Substitutions in a helical minibinder against sigma-70 region 4

The target is region 4 of a Bacteriovoracales sigma-70, the bacterial factor that directs RNA polymerase to promoters. The site is almost entirely helical, and takes in the target's I3 to N15, E27 to A44, and K49 to L56.

Target sequence: MNIEDIKQRITGFSNELYPFAHALIPEELQAQQLVIDGISFLFADKDCKTRLFDLLEVTEHEFVNKEFFDLKKVSIKVIYALAKKRFTQLESGLDINQFGVFYRLGLSARAALFLKYKFGFDADEVSEILSLSRIEVMTLTHESRSHMVDFIRPVQEGLQQ

The binder has 81 residues and meets this site with two helices.

Starting binder: MDDDEERWRELKRELAEIWREYARKIDEKKEEAYEEFKASGDPKKLPKFKKRLLKILEEGAKDFEDLLDEVIDLLLRFFLR

This is the structural model for those sequences.
């Protein structure tokens, strides 16, 4: 890969991260800032930075795809951790219940549902990303599912929010 | 190294400035729409005001894609040095 190829891959999955960030904090500027912070971490963290630069001159597409998938998971973990930290500061200025039934769920439940039904992660992956037990993940997704049928349905083609 | 830490700090300042300018532009458009609606004093204009806010947010979503491109370019240029 060259630098432009790396840019295109990071830009591609950065656009996929915004809907996740918005599911955690439904304020456009805050969600956008979370995405920027999640991507910036990949360049600040020594391990992530090394993995990025080791991809230069790599030609095997399967290995490249695996590495970017792992880096995307790191950004997702960072976004979730920052959202948890910032959410308590934002609650007094944001009536989150006005954004629909999905947002009446707790932040961890919203994250678990999104990771499972929008990103397609399995329970082990969701457990790792959210630092929750597998039982907690399954409980959150099962109980929340009964209240959130409209959110769980697949997103229509060409629309990301 | 210490040089990398200092360069990273400088890069973070540049990223923060880019973000603040972007966010300020969006907030400025929202404030202008709000002041126009408030100055009208006409509650019947609430639907028009809401449509204007939605347009600002839709344009903001496109502007964010451009912001991401600029941010990622900046981060990659940092690693070319």
């Amino acid at each position: 890969m060259n630098i432009e190829d790396i840019k295109q891959r990071i830009t591609g999955f950065s656009n996929e991260l915004y809907p996740f960030a918005h599911a955690l904090i439904p304020e456009e500027l805050q969600a956008q800032q979370l995405v920027i912070d999640g991507i910036s971490f990949l360049f600040a963290d020594k391990d992530c930075k090394t993995r990025l630069f080791d991809l230069l001159e790599v030609t095997e597409h399967e290995f490249v795809n695996k590495e970017f998938f792992d880096l995307k998971k790191v950004s997702i973990k960072v976004i979730y951790a920052l959202a948890k930290k910032r959410f308590t500061q934002l609650e007094s200025g944001l009536d989150i219940n006005q954004f629909g039934v999905f947002y009446r769920l707790g932040l961890s439940a919203r994250a678990a549902l999104f990771l499972k039904y929008k990103f397609g992660f399995d329970a082990d992956e969701v457990s790792e990303i959210l630092s929750l037990s597998r039982i907690e993940v399954m409980t959150l997704t099962h109980e929340s599912r009964s209240h959130m049928v409209d959110f769980i349905r697949p997103v229509q083609e060409g629309l990301q929010q | 190294m210490d040089d990398d830490e200092e360069r990273w700090r400088e890069l973070k300042r540049e990223l923060a400035e880019i973000w603040r300018e972007y966010a300020r532009k969006i907030d400025e458009k929202k404030e202008e729409a709000y002041e126009e609606f408030k100055a009208s004093g006409d509650p019947k204009k609430l639907p028009k005001f809401k449509k204007r806010l939605l347009k600002i947010l839709e344009e903001g979503a496109k502007d964010f894609e451009d912001l991401l491109d600029e941010v990622i370019d900046l981060l990659l240029r940092f690693f070319l040095r």

All structures and binding effects here are computed estimates, and none has been tested by experiment. Each trial is compared with the parent, meaning the best design so far.

Trial 1 changes L to F at position 68, in the binder's second helix, where leucine rests against the target's S14. Predicted affinity decreases. The model cannot place this variant reliably, so its contacts are unknown, but the ring may be too bulky for the space.

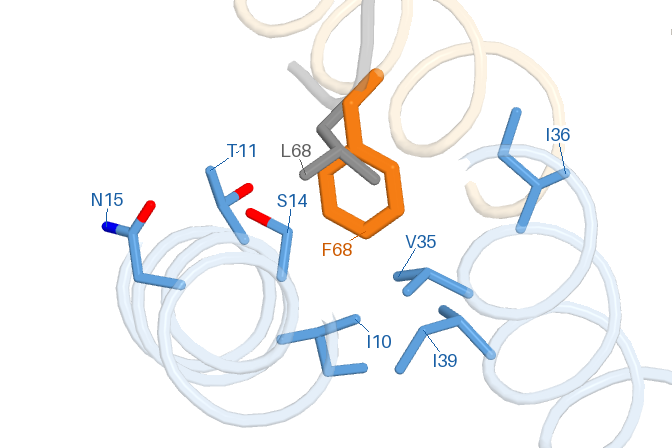
L to F at position 68 near target S14, V35 and I36, with the old side chain gray, the new one orange and target residues blue. Only one of the repeated predictions is pictured each time, with dashes for its possible hydrogen bonds; the discussion ignores those that don't recur across predictions.

Trial 2 substitutes D to Q at position 73. The aspartate, on the second helix, lies against the target's K7 and forms a salt bridge with it. Predicted affinity is essentially unchanged. Neutral glutamine only grazes K7, so this bridge seems dispensable, perhaps because the binder's D69 pairs with the same lysine.

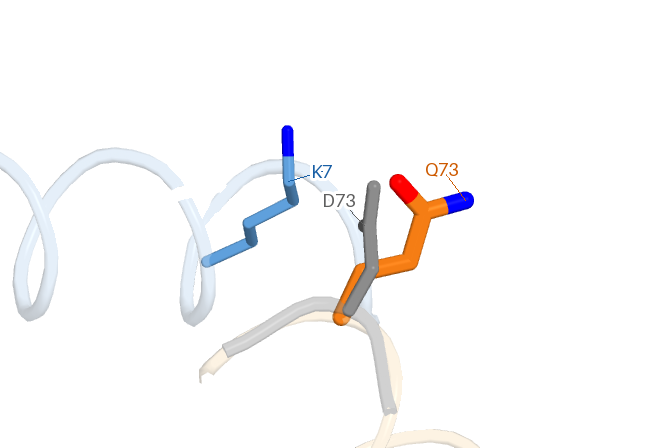
D to Q at position 73, beside target K7.

In trial 3 the substitution is F to S at position 64, a second-helix residue that covers the target's Q32, V35 and I36. The variant is much less likely to bind, by the model, and has no dependable pose. Small, polar serine probably leaves that largely hydrophobic patch uncovered.

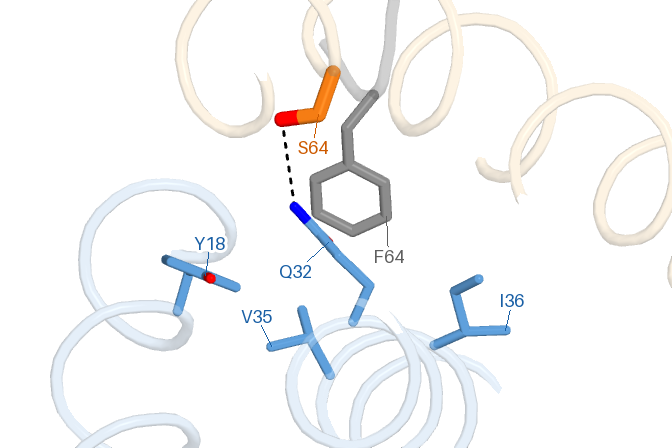
F to S at position 64, with target Y18, Q32, V35 and I36.

Trial 4 tries L to Y at position 76, farther along the same helix, where leucine sits among the target's I3, K7 and F43. Binding becomes less likely, by the model. The binder's placement is uncertain, so I can only infer that a broad ring fits here less well than a branched side chain.

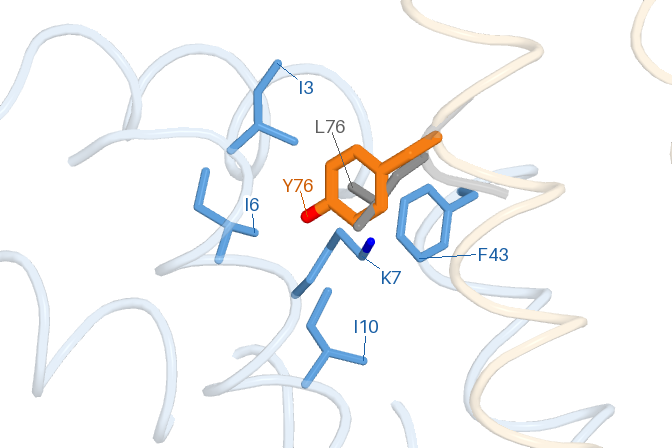
L to Y at position 76, with target I3, I6, K7, I10 and F43.

Trial 5 combines W to L at position 19 with D to W at position 73. The tryptophan, on the first helix, spans the target's L29, Q32, Q33 and I36, while the aspartate pairs with target K7. Together they decrease predicted affinity, and no trustworthy pose emerges. Lost coverage at 19 and added bulk at 73 are both plausible causes, and this trial cannot separate them.

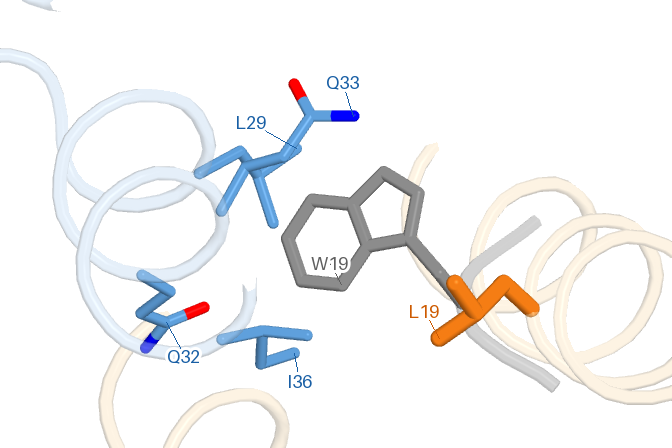
W to L at position 19, with the variant laid onto the parent's pose near target L29, Q32, Q33 and I36.

Trial 6 changes I to A at position 18, a first-helix residue with no lasting contact with the target. The model makes this variant less likely to bind. Alanine makes no steady contact either, though the binder's Y22 gains target L29 and its L68 loses target S14. These shifts don't clearly explain the result; the isoleucine may help support the binder's own structure.

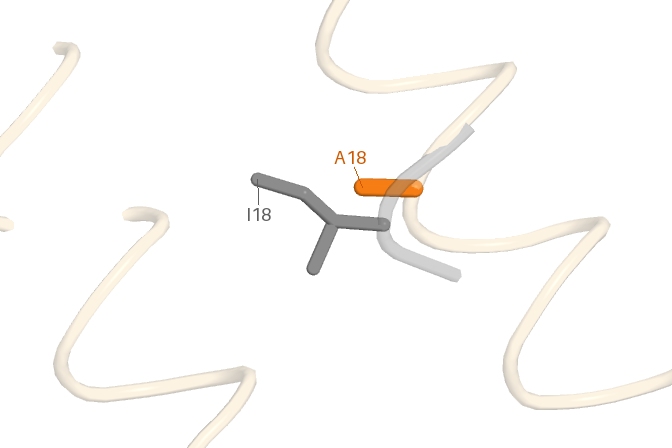
I to A at position 18, with no target residue close enough to draw.

Trial 7 makes the substitution L to F at position 80, near the binder's C terminus, where leucine touches the target's I3. Predicted affinity holds about level. The ring keeps I3 and reaches target L52, F53 and L56, and the binder's L68 picks up target V35. There is evidently room here, but the extra contact brings no clear benefit, and the parent keeps its leucine.

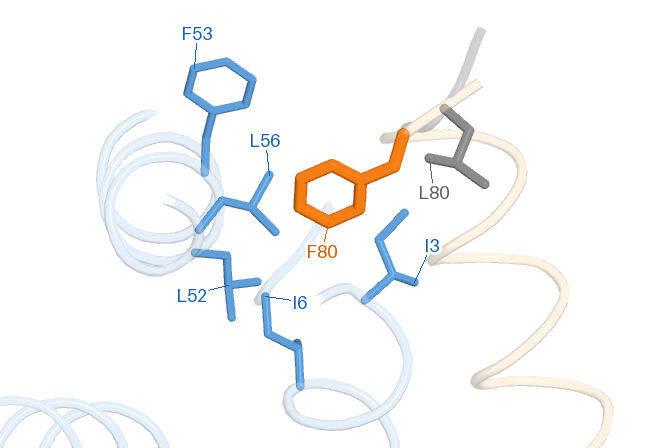
L to F at position 80, with target I3, I6, L52, F53 and L56.

Trial 8 returns to the leucine beside the target's S14, with L to S at position 68. The result is a decrease in predicted affinity. Serine holds no steady contact, and the binder adopts a different pose. Since phenylalanine also fares worse, the position seems to favor a medium-sized hydrophobic side chain.

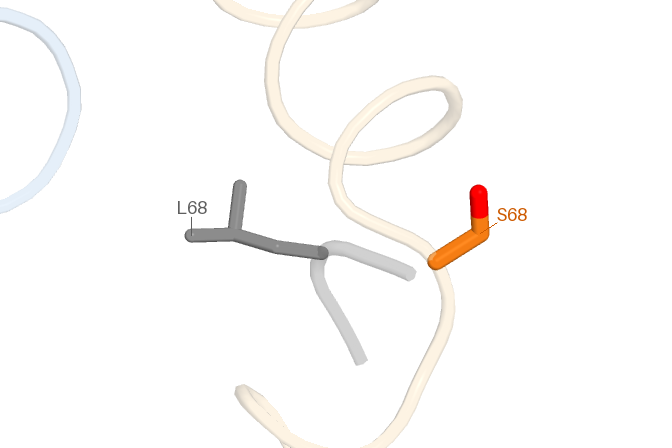
L to S at position 68, with the parent laid onto the new pose and no target residue close enough to draw.

Trial 9 is F to L at position 79, at the end of the second helix, where the ring contacts the target's F43, K49 and F53. Predicted affinity increases, and this variant becomes the parent. Leucine keeps those partners and adds target L52. The binder's W8 also gains target F43, and its L75 gains target S40, suggesting that the smaller side chain lets both helices settle more closely.

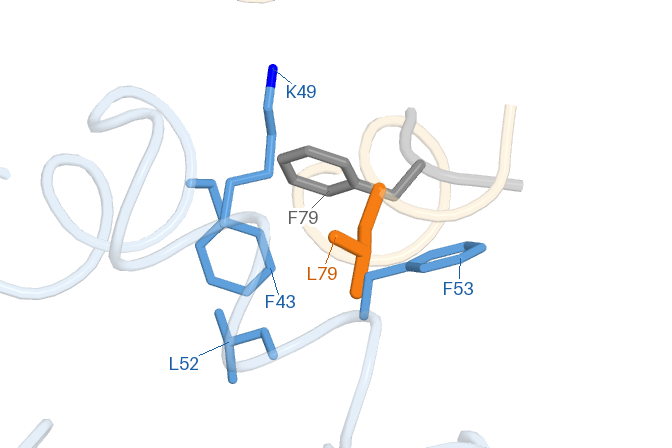
F to L at position 79, with target F43, K49, L52 and F53.

Trial 10 puts in L to K at position 75, one turn back, where leucine lies against the target's S40 and F43. Predicted affinity decreases sharply, and the model finds no convincing arrangement for the pair. The likely cost is burying a charge against a mostly nonpolar surface.

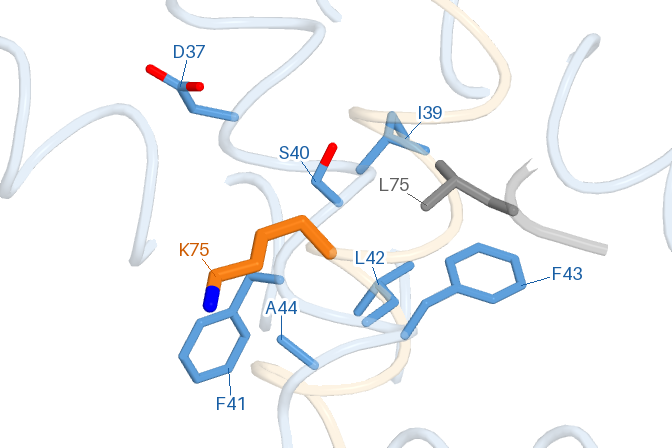
L to K at position 75, with the variant laid onto the parent's pose near target I39, S40 and F43.

Trial 11 pairs L to I at position 68 with F to I at position 78, both on the second helix. The leucine contacts target S14, and the phenylalanine just brushes target F43 and K49. The variant is about as likely to bind as the parent, by the model, and is not carried forward. The binder's I68 lightly touches target S14, I36 and I39, and its I78 rests on target K49. Its L75, L76 and L79 gain target I39, I6 and I3 respectively, while its L67 loses target I36 and its L79 loses target K49. These changes may simply offset one another.

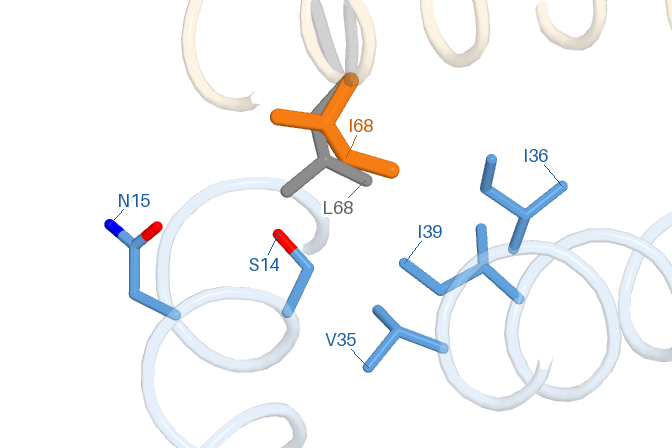
L to I at position 68, with target S14, N15, V35, I36 and I39.

Trial 12 changes L to F at position 76, the leucine among the target's I3, K7 and F43. Here predicted affinity decreases. The ring gives up I3 and reaches target I6 and I10. A salt bridge forms between binder K30 and target E28, while the one between binder D69 and target K7 disappears. Taken with the tyrosine result, this suggests that an aromatic ring at 76 disturbs how the helix sits.

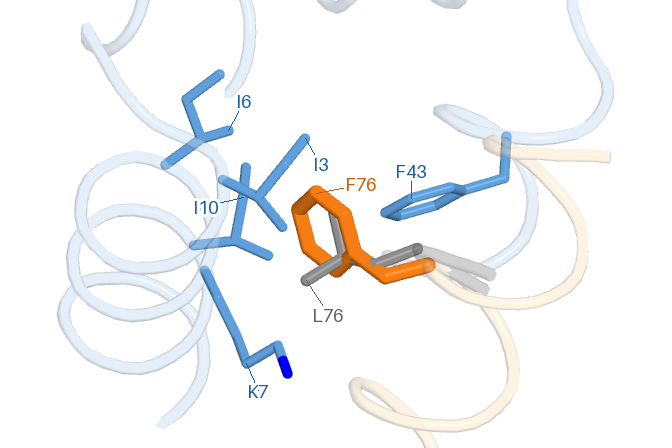
L to F at position 76, with target I3, I6, K7, I10 and F43.

Trial 13 substitutes Y to R at position 22, on the first helix, where tyrosine lies against the target's Q32 and hydrogen bonds to it. Binding is far less likely, by the model, and the pose is unresolved. Arginine can donate hydrogen bonds too, but its long, charged side chain may be unable to hold the geometry that a ring provides.

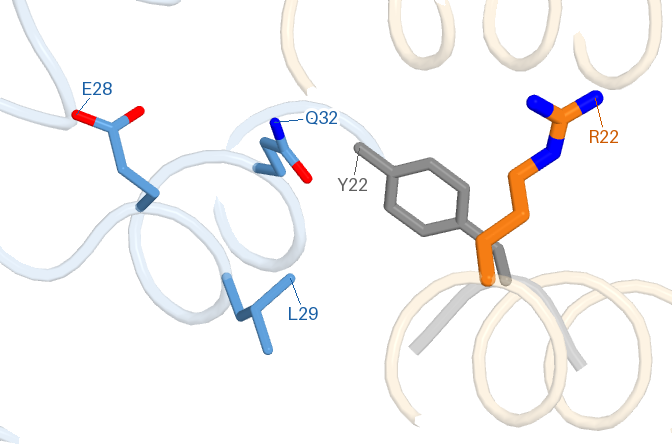
Y to R at position 22, with target E28, L29 and Q32.

Trial 14 brings together K to R at position 30, on the first helix, and L to K at position 57, on the second. In the parent, the lysine only skims the target's E27 and the leucine its E28. The pair increases predicted affinity, and both substitutions enter the parent. The binder's R30 forms salt bridges with target E27 and E28 and touches target L29, while its K57 lies along E28 and pairs with its charge. Complementing this acidic patch is the likely reason, though neither substitution can be credited alone.

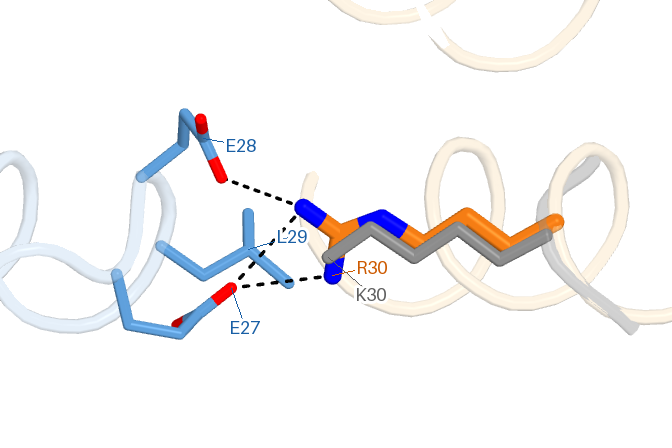
K to R at position 30, with target E27, E28 and L29.

Trial 15 tries Y to H at position 22. In the current parent, the tyrosine contacts target L29 and Q32 and hydrogen bonds to Q32. The variant is more likely to bind, by the model, and takes over as the parent. Histidine keeps only the hydrogen bond, so the contacts alone don't explain the gain. Set against arginine, the result suggests that a compact polar ring suits this spot.

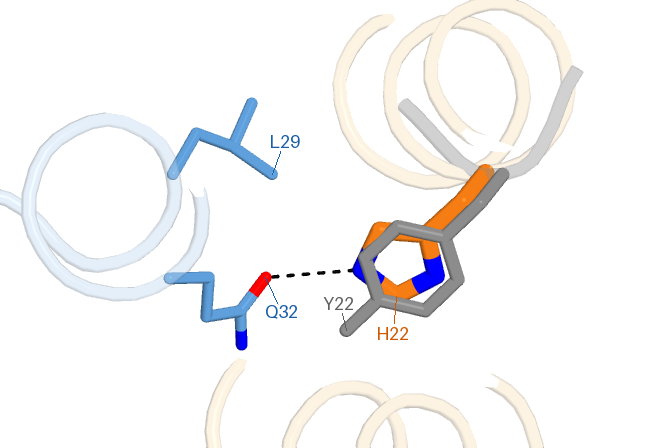
Y to H at position 22, with target L29 and Q32.

Trial 16 changes W to Y at position 19, where tryptophan covers the target's L29, Q32, Q33 and I36. Predicted affinity decreases, so tryptophan stays. Tyrosine keeps those partners and adds hydrogen bonds to target Q32 and the backbone of L29. The contacts give no obvious cause, but the larger indole may cover the surface better, which would also fit the leucine variant in trial 5.

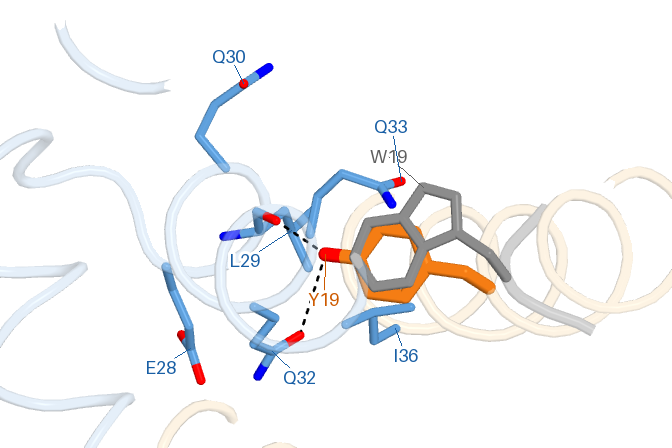
W to Y at position 19, with target L29, Q32, Q33 and I36.

The best design overall comes from trial 15. It carries F to L at position 79, K to R at position 30, L to K at position 57 and Y to H at position 22. Its modeled interface is confident, and it is far more likely to bind than the start, by the model.

Final binder: MDDDEERWRELKRELAEIWREHARKIDEKREEAYEEFKASGDPKKLPKFKKRLLKIKEEGAKDFEDLLDEVIDLLLRFLLR

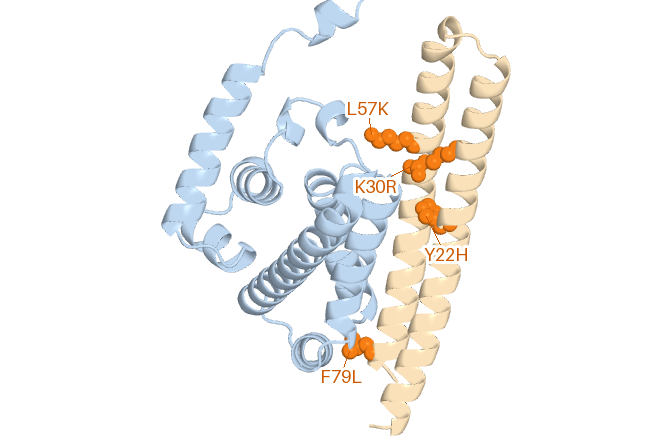
The whole final complex, with the target pale blue, the binder pale orange and the side chains that differ from the start as orange spheres.

For this target, the predictions favor a hydrophobic core with polar partners at its edge. The binder needs large aromatic side chains at 19 and 64, tryptophan and phenylalanine, over the target's L29 to I36 stretch. Leucines at 75, 76 and 79 suit the surface around target F43, and a medium aliphatic residue suits 68, beside target S14. Histidine at 22 serves target Q32, and positive residues at 30 and 57, tested only together, complement target E27 and E28. Binder positions 73 and 80 tolerate glutamine and phenylalanine respectively. The modeled results argue against serine at 64 or 68, aromatic rings at 68 or 76, lysine at 75, arginine at 22, and smaller side chains at 18 or 19.